# Designing a minibinder for a Demequina fumarylacetoacetate hydrolase family protein

The target is a fumarylacetoacetate hydrolase family protein from Demequina.

Target sequence: MKDITGPVGDYPIVFLKPNTAVVGPDDPIVLPAYSQDVQMEAELAIVIGRMCKDVLPEHAEQYIYGYTCANDVTARDVQRLEGQWFRGKAFDTSLPIGPWIETELDTEDGRITGSVNGTLVQDGNLKDMINGIHEAVAIASEVTTLLPGDLILTGTPAGVTTLQHGDIVEVEIEGLGTLRNPAIRR

Starting binder: GGAPGGFPIEIVVNLPGYAELVRQRYIDNGDYDPDSPIFRLFDRSLDRLQELYAELLEDDDPDNARRFFKELWRLLKIIAKLRRRFDDDDDDD

Predicted complex (target, then binder):
């Protein structure tokens, strides 16, 4: 995946994952029949707590309720082919979240990992996010009004890995616990 | 891809609205039973969430946010129980 988010003056892609993509802990990720390359993406999710629009980064903190783990599941093959990311990212079960919302998380330094069947495949740190948390809120709120309960995903470390039927996928963020979901193909 | 934090910014909206779609799905597929304990729990939680959401939009006091998110998370757990009970073919492996 090419890095398309950059410094001030670049226009990062902003994408809407529909609420129908969301599943909770232990719910299956259903690998869609149209993809042979469905990959996990371990991410920190920002949970918006207050209505906001056009928020400056230095004002963003007051609009954040807390954080949770997210798995930004992506059908990479179709994402790459189509240039539009809806089929690649918006399918049912493509956004596991949880296990809880943490309001007291240290977001300046914290390990974030992804594992498949107990094998570590992603191992990063929150300090390495290209868009900082407050910058992500600012960018998203420039595009659309944010409401309580909205989520903003912040990007994933290296090591995104293809999932197979029967895999157990885990996303862990230090201080937040572990989000665990099985992958299945029907 | 592959660079840390290099992916686009993605937004998910209207989680309360998703819970209403969940109810309609179980109505449409014939599993919904408003007299069963699990669907009573779901319906009460959804009604409470909608009331808390309306209150939070009018008054964003931290206590209102806490009540809303506690109920939201409770409802997501109830939805997970519904999926395990009625969508159990995901446990066939």
């Amino acid at each position: 995946m090419k890095d398309i988010t950059g410094p001030v003056g670049d226009y990062p892609i902003v994408f809407l994952k529909p609420n129908t993509a969301v599943v909770g802990p232990d719910d299956p990720i259903v690998l869609p029949a149209y993809s042979q390359d469905v990959q996990m993406e371990a991410e920190l999710a920002i949970v918006i707590g207050r209505m906001c629009k056009d928020v400056l980064p230095e004002h963003a903190e007051q609009y954040i309720y807390g954080y949770t783990c997210a798995n930004d599941v992506t059908a990479r093959d179709v994402q790459r082919l189509e240039g539009q990311w809806f089929r690649g990212k918006a399918f049912d079960t493509s956004l596991p979240i949880g296990p809880w919302i943490e309001t007291e998380l240290d977001t300046e330094d914290g390990r974030i990992t992804g594992s498949v069947n107990g094998t570590l495949v992603q191992d990063g740190n929150l300090k390495d996010m290209i868009n900082g948390i407050h910058e992500a809120v600012a960018i998203a709120s420039e595009v659309t009004t944010l409401l309580p309960g909205d989520l903003i995903l912040t990007g994933t470390p290296a090591g995104v890995t293809t999932l197979q039927h029967g895999d157990i996928v885990e996303v862990e963020i230090e201080g937040l616990g572990t989000l665990r979901n099985p992958a299945i193909r029907r | 891809g592959g660079a840390p934090g290099g992916f686009p910014i993605e937004i998910v909206v209207n989680l309360p609205g998703y819970a209403e779609l969940v109810r309609q799905r179980y109505i449409d597929n014939g599993d919904y039973d408003p007299d069963s304990p699990i669907f009573r729990l779901f319906d009460r939680s959804l009604d409470r969430l909608q009331e808390l959401y309306a209150e939070l939009l009018e008054d964003d006091d931290p206590d209102n946010a806490r009540r809303f998110f506690k109920e939201l998370w409770r409802l997501l757990k109830i939805i997970a129980k519904l999926r395990r009970r009625f969508d159990d073919d995901d446990d066939d492996d």

Every structure and every effect on binding described here comes from computation, with no experimental measurement behind it.

## The binder's strand and third helix

What happens when the binder takes V12->A and R83->E together? V12, on its strand, rests against target K17, N19, L95 and L151, while R83, on its third helix, touches target V23 and forms a salt bridge with D27. Predicted binding is reduced. Alanine keeps only the contact and backbone hydrogen bond with target L151, and glutamate sets a negative charge beside target D27. Either lost packing or repulsion could be responsible.

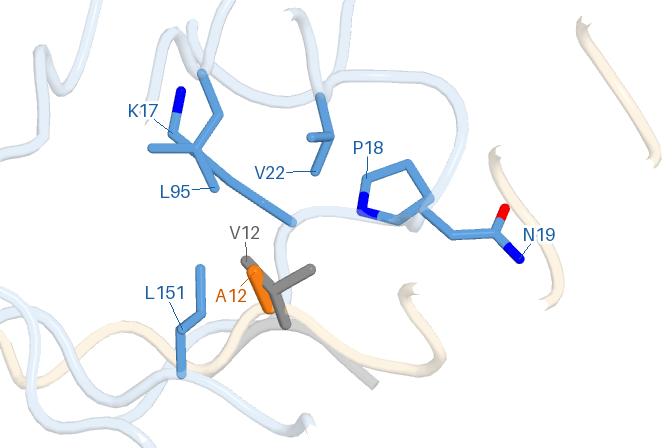
Binder V12->A near target K17, N19, L95 and L151, with the old side chain gray, the new one orange and target residues blue. Dashes in these pictures mark polar contacts in a single prediction; the text follows the consensus of the predictions, so the two can differ.

Would V12->E alone suit the same spot between target K17, N19, L95 and L151? This design is a poorer predicted binder than the starting baseline. Glutamate reaches target P18 and V22 and hydrogen bonds to the N19 backbone, but leaves K17. Burying a charge among leucines probably costs more than the new bond returns.

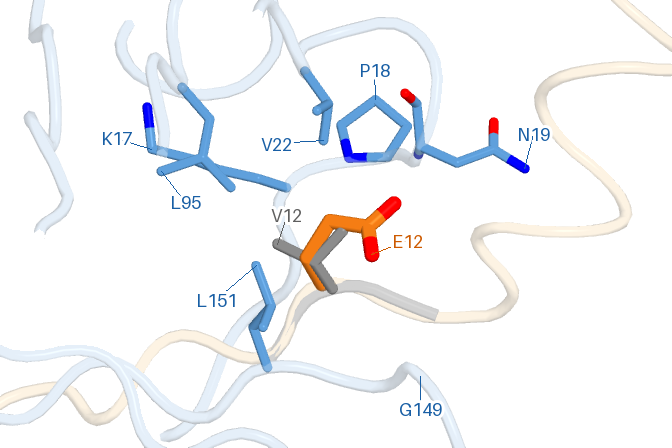
Binder V12->E among target P18, N19, V22, L95 and L151.

At the start of the strand, binder P8 lies against target I13 and W85. What does P8->A do? Predicted binding is improved, and this design becomes the baseline. Alanine retains the W85 contact and adds none, so the contacts do not explain the gain. Removing proline's ring may let the strand settle more comfortably.

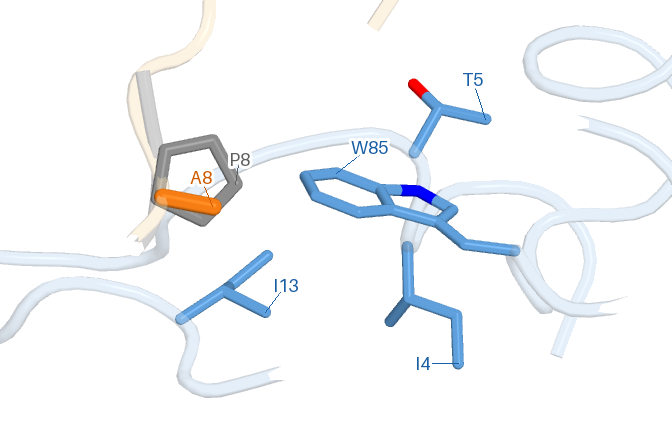
Binder P8->A beside target I13 and W85.

Binder E10 touches target F15 and L153 and forms a salt bridge with K89, yet also sits near the acidic E43 and D72. Binder F68, on the third helix, covers target P148. How does E10->K with F68->M fare? The pair is expected to reduce affinity. Lysine bridges to target E43 and D72 but now faces the positive K89, and methionine only grazes P148. New salt bridges do not guarantee a gain, though neither mutation can be singled out.

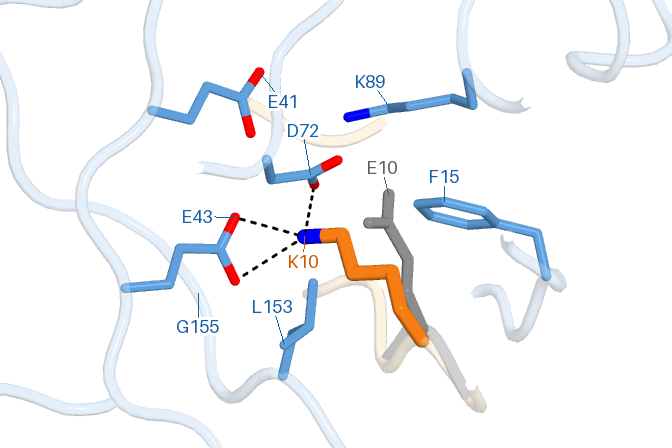
Binder E10->K among target F15, E43, D72 and K89.

## The third helix and the loop after the strand

Can another ring do the job of binder F68 on target P148, as in F68->H? Predicted binding is greatly reduced. Histidine makes no lasting contact with the target. The proline likely needs a nonpolar partner, and histidine is smaller and more polar than phenylalanine.

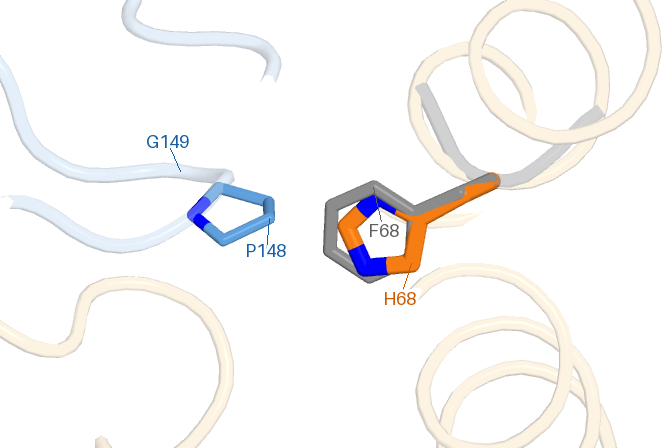
Binder F68->H beside target P148 and G149.

Just past the strand, binder V13 touches target L16 and D150. What follows from V13->K? Predicted binding is essentially unchanged, so the baseline stays. Lysine keeps both contacts and adds a salt bridge to target D150 and a hydrogen bond to the T145 backbone. These may only just repay the cost of ordering a flexible side chain and stripping away its water.

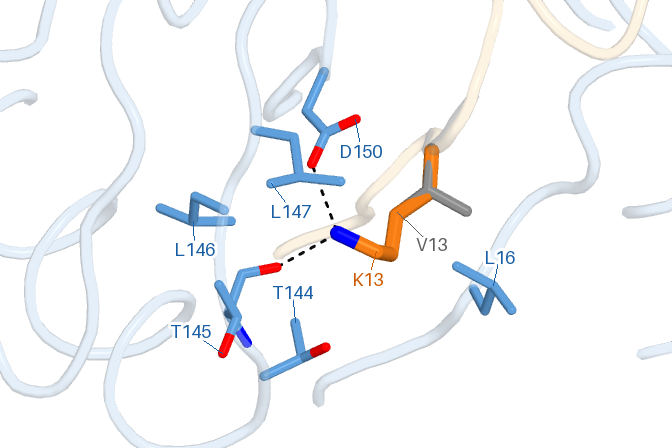
Binder V13->K near target L16, T145 and D150.

What about V12->Q with D60->W? Binder V12 fills its site by target L95 and L151, and D60, in a binder loop, forms a salt bridge with target R50. The result is a poorer predicted binder. Glutamine merely brushes target N19 and D150, and the backbone bond to L151 is gone. Tryptophan lies against target R50 and hydrogen bonds to the G49 backbone, but cannot pair charges. Either loss may matter.

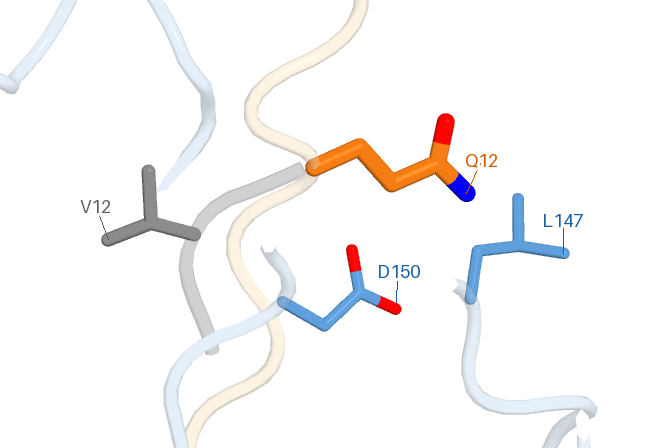
Binder V12->Q near target L147 and D150, with the old binder superimposed on the new pose.

Binder N14, in the loop after the strand, hydrogen bonds through its backbone to target N19 and D150. Does the side chain matter, as in N14->F? Predicted binding is reduced. The backbone bonds survive, but binder V12 loses target N19, and binder V13 loses L16 and D150. A bulky side chain here seems to unsettle its neighbors.

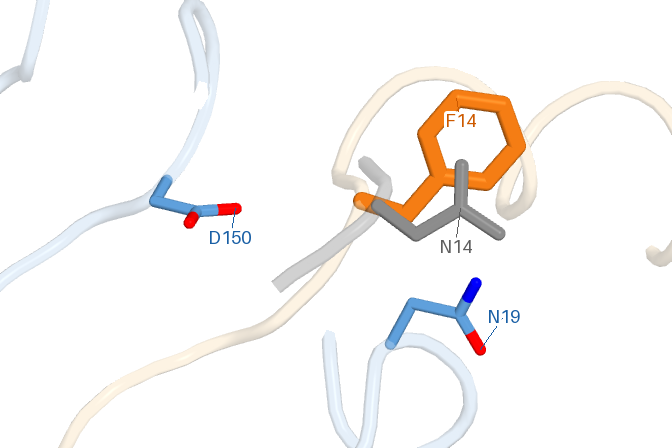
Binder N14->F beside target N19 and D150.

On the third helix, binder W73 spreads across target I97, G98, P99, W100 and I101 and hydrogen bonds to the P99 backbone. Is W73->Y a close enough substitute? It is expected to reduce affinity sharply. Tyrosine just skims target W100, and the hydrogen bond disappears. The site appears to need both the breadth of tryptophan's rings and the position of its NH group.

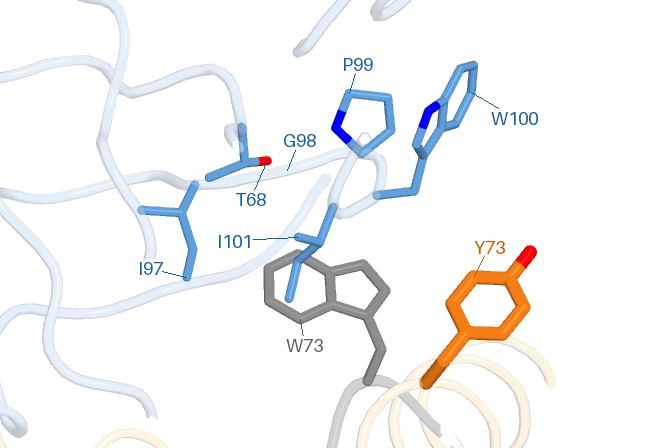
Binder W73->Y beside the target stretch from I97 to I101.

## The strand's charged site and the surface around target P148

Binder E10 lies between an attractive target K89 and the repulsive E43 and D72. What does the neutral E10->S do? Predicted binding is reduced. Serine still touches target F15 and L153 and keeps the backbone bond to L153, but has no salt bridge. Pairing with K89 seems worth the nearby repulsion, which also fits the lysine design.

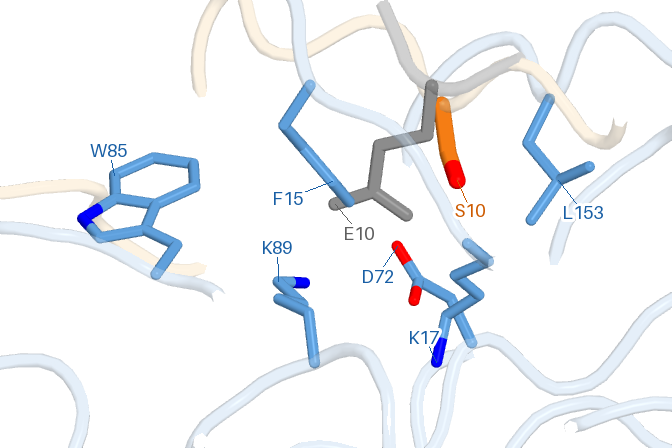
Binder E10->S among target F15, D72, K89 and L153.

How do V13->R and F69->A behave together? Binder V13 touches target L16 and D150, while F69, on the third helix, nestles among target V47, G49, Y65, I101 and G149. This is a much poorer predicted binder. Arginine bonds to target D150 and T145 as lysine did, but alanine reaches only I101, and binder F68 slips off target P148. Since lysine was tolerated at 13, the missing ring is the likelier cause, although neither mutation is tried alone.

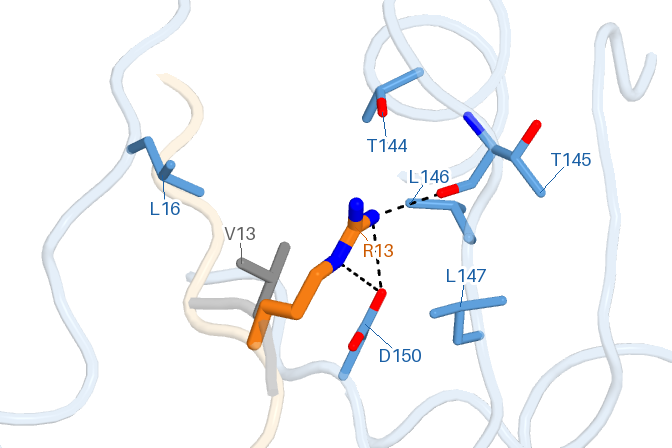
Binder V13->R near target L16, T145 and D150.

Binder Y53, on the second helix, also presses on target P148, whereas R66, on the third, hardly reaches target Y65. What comes of Y53->V with R66->Y? Predicted binding is strongly reduced. Valine has no stable target contact, and the new tyrosine is as marginal as the arginine. Uncovering P148 is a plausible cause, but an effect of position 66 cannot be excluded.

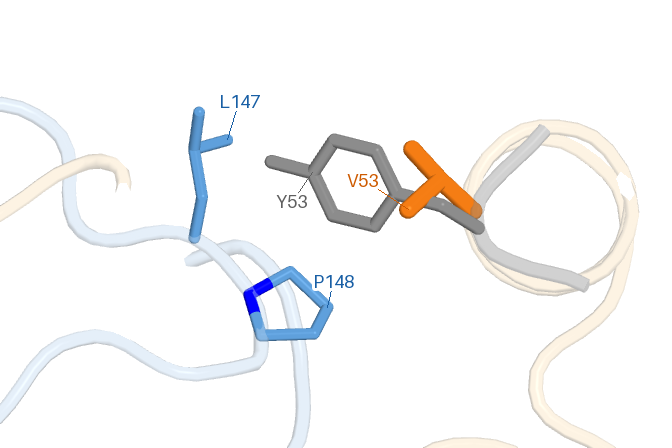
Binder Y53->V near target L147 and P148.

## The first helix and the residues leading into it

How does N14->K affect the binder loop whose backbone holds target N19 and D150? It is expected to reduce affinity substantially. Lysine touches target L147, but both backbone bonds vanish, as does the one between binder I11 and target K17. A long side chain probably distorts the loop and loosens the adjoining strand.

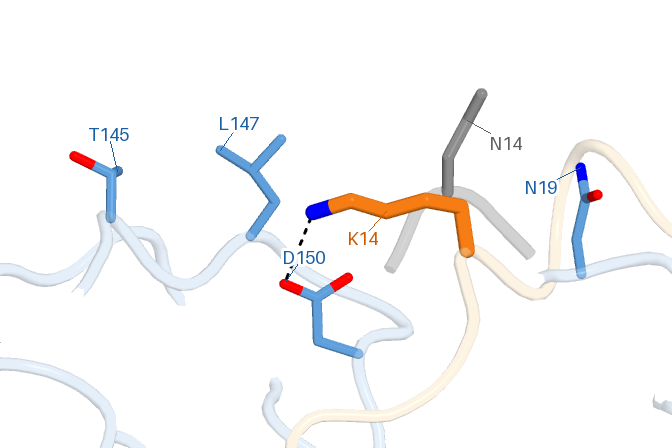
Binder N14->K near target N19, L147 and D150.

Binder G1 makes no consistent target contact. Binder Y18, on the first helix, touches target N19 and T20 and hydrogen bonds to the V22 backbone. What is the effect of G1->R with Y18->F? The design is a poorer predicted binder. Arginine finds no partner, and phenylalanine keeps the packing without the hydrogen bond. That loss might contribute, but the pairing leaves the cause open.

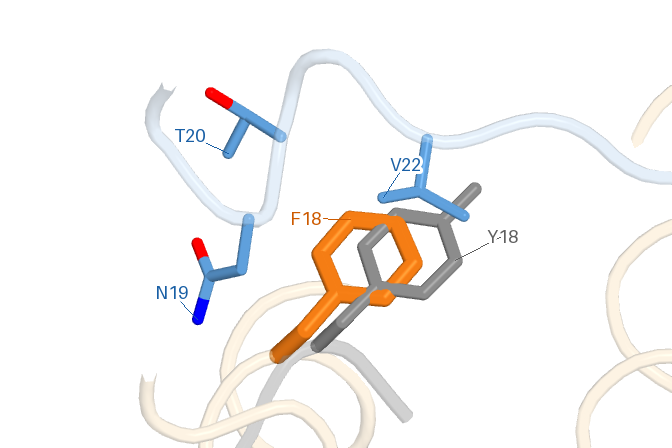
Binder Y18->F beside target N19, T20 and V22.

What if N14->G is combined with L21->D? Binder N14 makes its backbone bonds to target N19 and D150, and L21, on the first helix, leans on target T20. Predicted binding is improved, and both mutations join P8->A in the baseline. Glycine preserves the bonds, aspartate lets go of T20, and binder E10 now touches target D72. Glycine may ease the turn, in keeping with the results for larger residues, but its share cannot be separated from aspartate's.

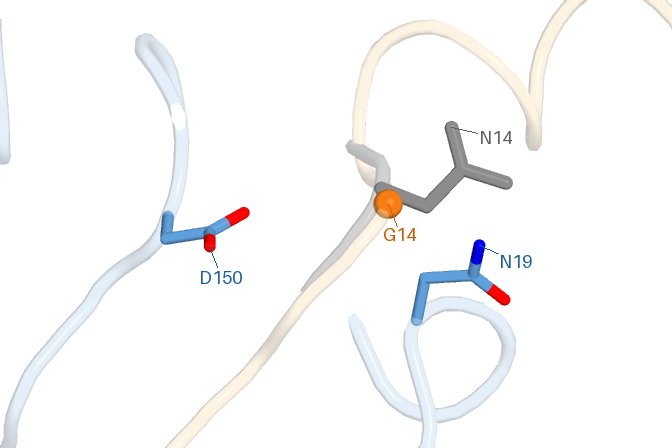
Binder N14->G beside target N19 and D150.

Binder G6 only grazes target I130, N131 and G155. Binder I11 fits against target V14, L16 and A140, with backbone bonds to F15 and K17. What do G6->L and I11->W bring? Predicted binding is greatly reduced. Leucine meets target P12, but tryptophan loses all of isoleucine's packing and keeps only the K17 bond. Binder G14 also loses its bond to target D150, and binder F68 and F69 leave P148. Tryptophan is probably too large and shifts the binder, though leucine may contribute.

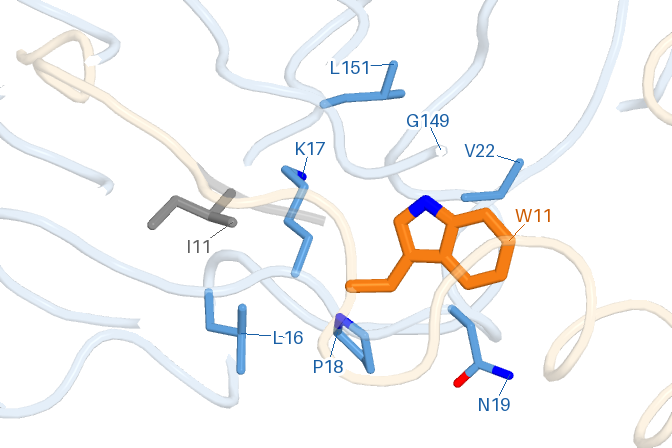
Binder I11->W near target L16, K17, N19 and L151, with the old binder superimposed on the new pose.

Binder V12 sits among target K17, N19, L95 and L151, and L15, on the first helix, touches target V22. How does the baseline respond to V12->A with L15->V? It yields a far poorer predicted binder. Alanine again holds only target L151, and valine makes just glancing contacts with N19, V22, G149 and L151. Shortening both side chains likely leaves this largely nonpolar patch underfilled.

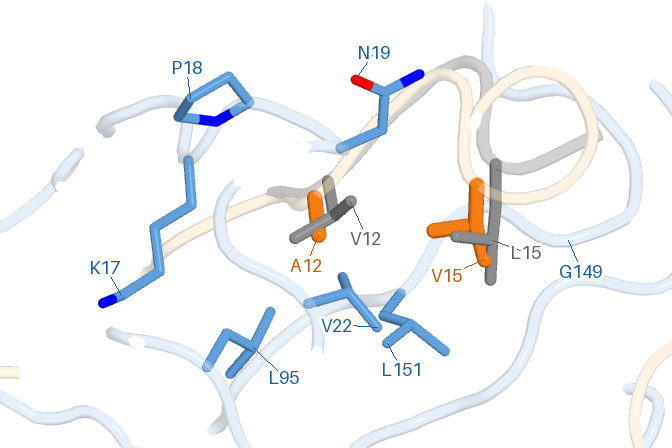
Binder V12->A and L15->V near target N19, V22, L95 and L151.

And Y18->L with F68->M, where binder Y18 lies on target N19 and T20 and binder F68 on target P148? This pair is expected to enhance affinity, and both mutations are kept. Leucine touches only target T20, methionine now sits properly on P148, and binder P16 gains contact with target G149. Binder E10 moves away from the like charge of target E43, while binder F69 leaves P148. These shifts do not clearly explain the gain or credit either mutation, but they suggest that neither position requires an aromatic ring.

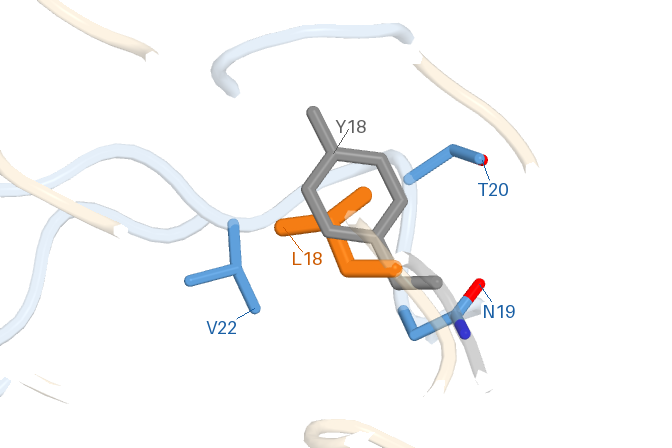
Binder Y18->L beside target N19, T20 and V22.

## What the target wants from a binder

The best design carries P8->A, N14->G, Y18->L, L21->D and F68->M, and its predicted binding is greatly improved over the start.

Final binder: GGAPGGFAIEIVVGLPGLAEDVRQRYIDNGDYDPDSPIFRLFDRSLDRLQELYAELLEDDDPDNARRMFKELWRLLKIIAKLRRRFDDDDDDD

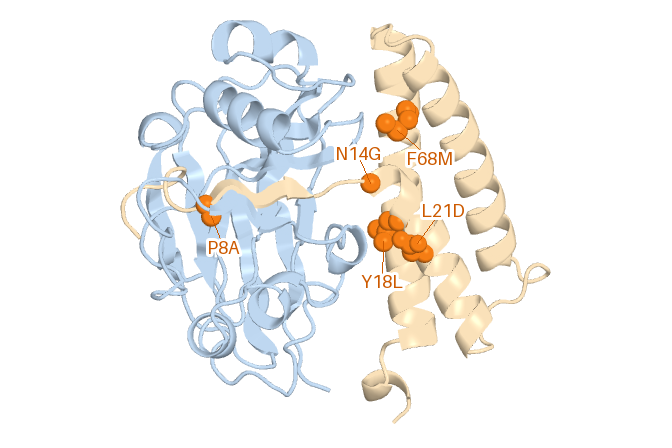
The final complex, with the target pale blue, the binder pale orange and side chains that differ from the start as orange spheres.

The predictions favor a binder strand whose backbone pairs with target I13, F15 and K17 on one side and L151 and L153 on the other. Along it, they prefer alanine to proline at 8, glutamate at 10 for target K89, and medium-sized branched nonpolar residues at 11 and 12. Position 13 accepts lysine without benefit. Position 14 works through its backbone and does best as glycine, a result seen only alongside aspartate at 21.

On the helices, the modelled interface rests on nonpolar side chains: L15 against target V22, leucine at 18 against T20, Y53 and methionine or phenylalanine at 68 over P148, F69 near V47 and Y65, and W73 across I97 to I101. The higher-ranked designs also keep the salt bridges from binder D60 to target R50 and from binder R83 to target D27.

The predictions argue against polar residues at binder positions 12 and 68, large ones at 14, and tyrosine at 73. From paired mutations, they also caution against tryptophan at 11 and against shrinking 12, 15, 53 or 69. Throughout, they favor preserving backbone pairing and snug packing over adding a salt bridge or hydrogen bond.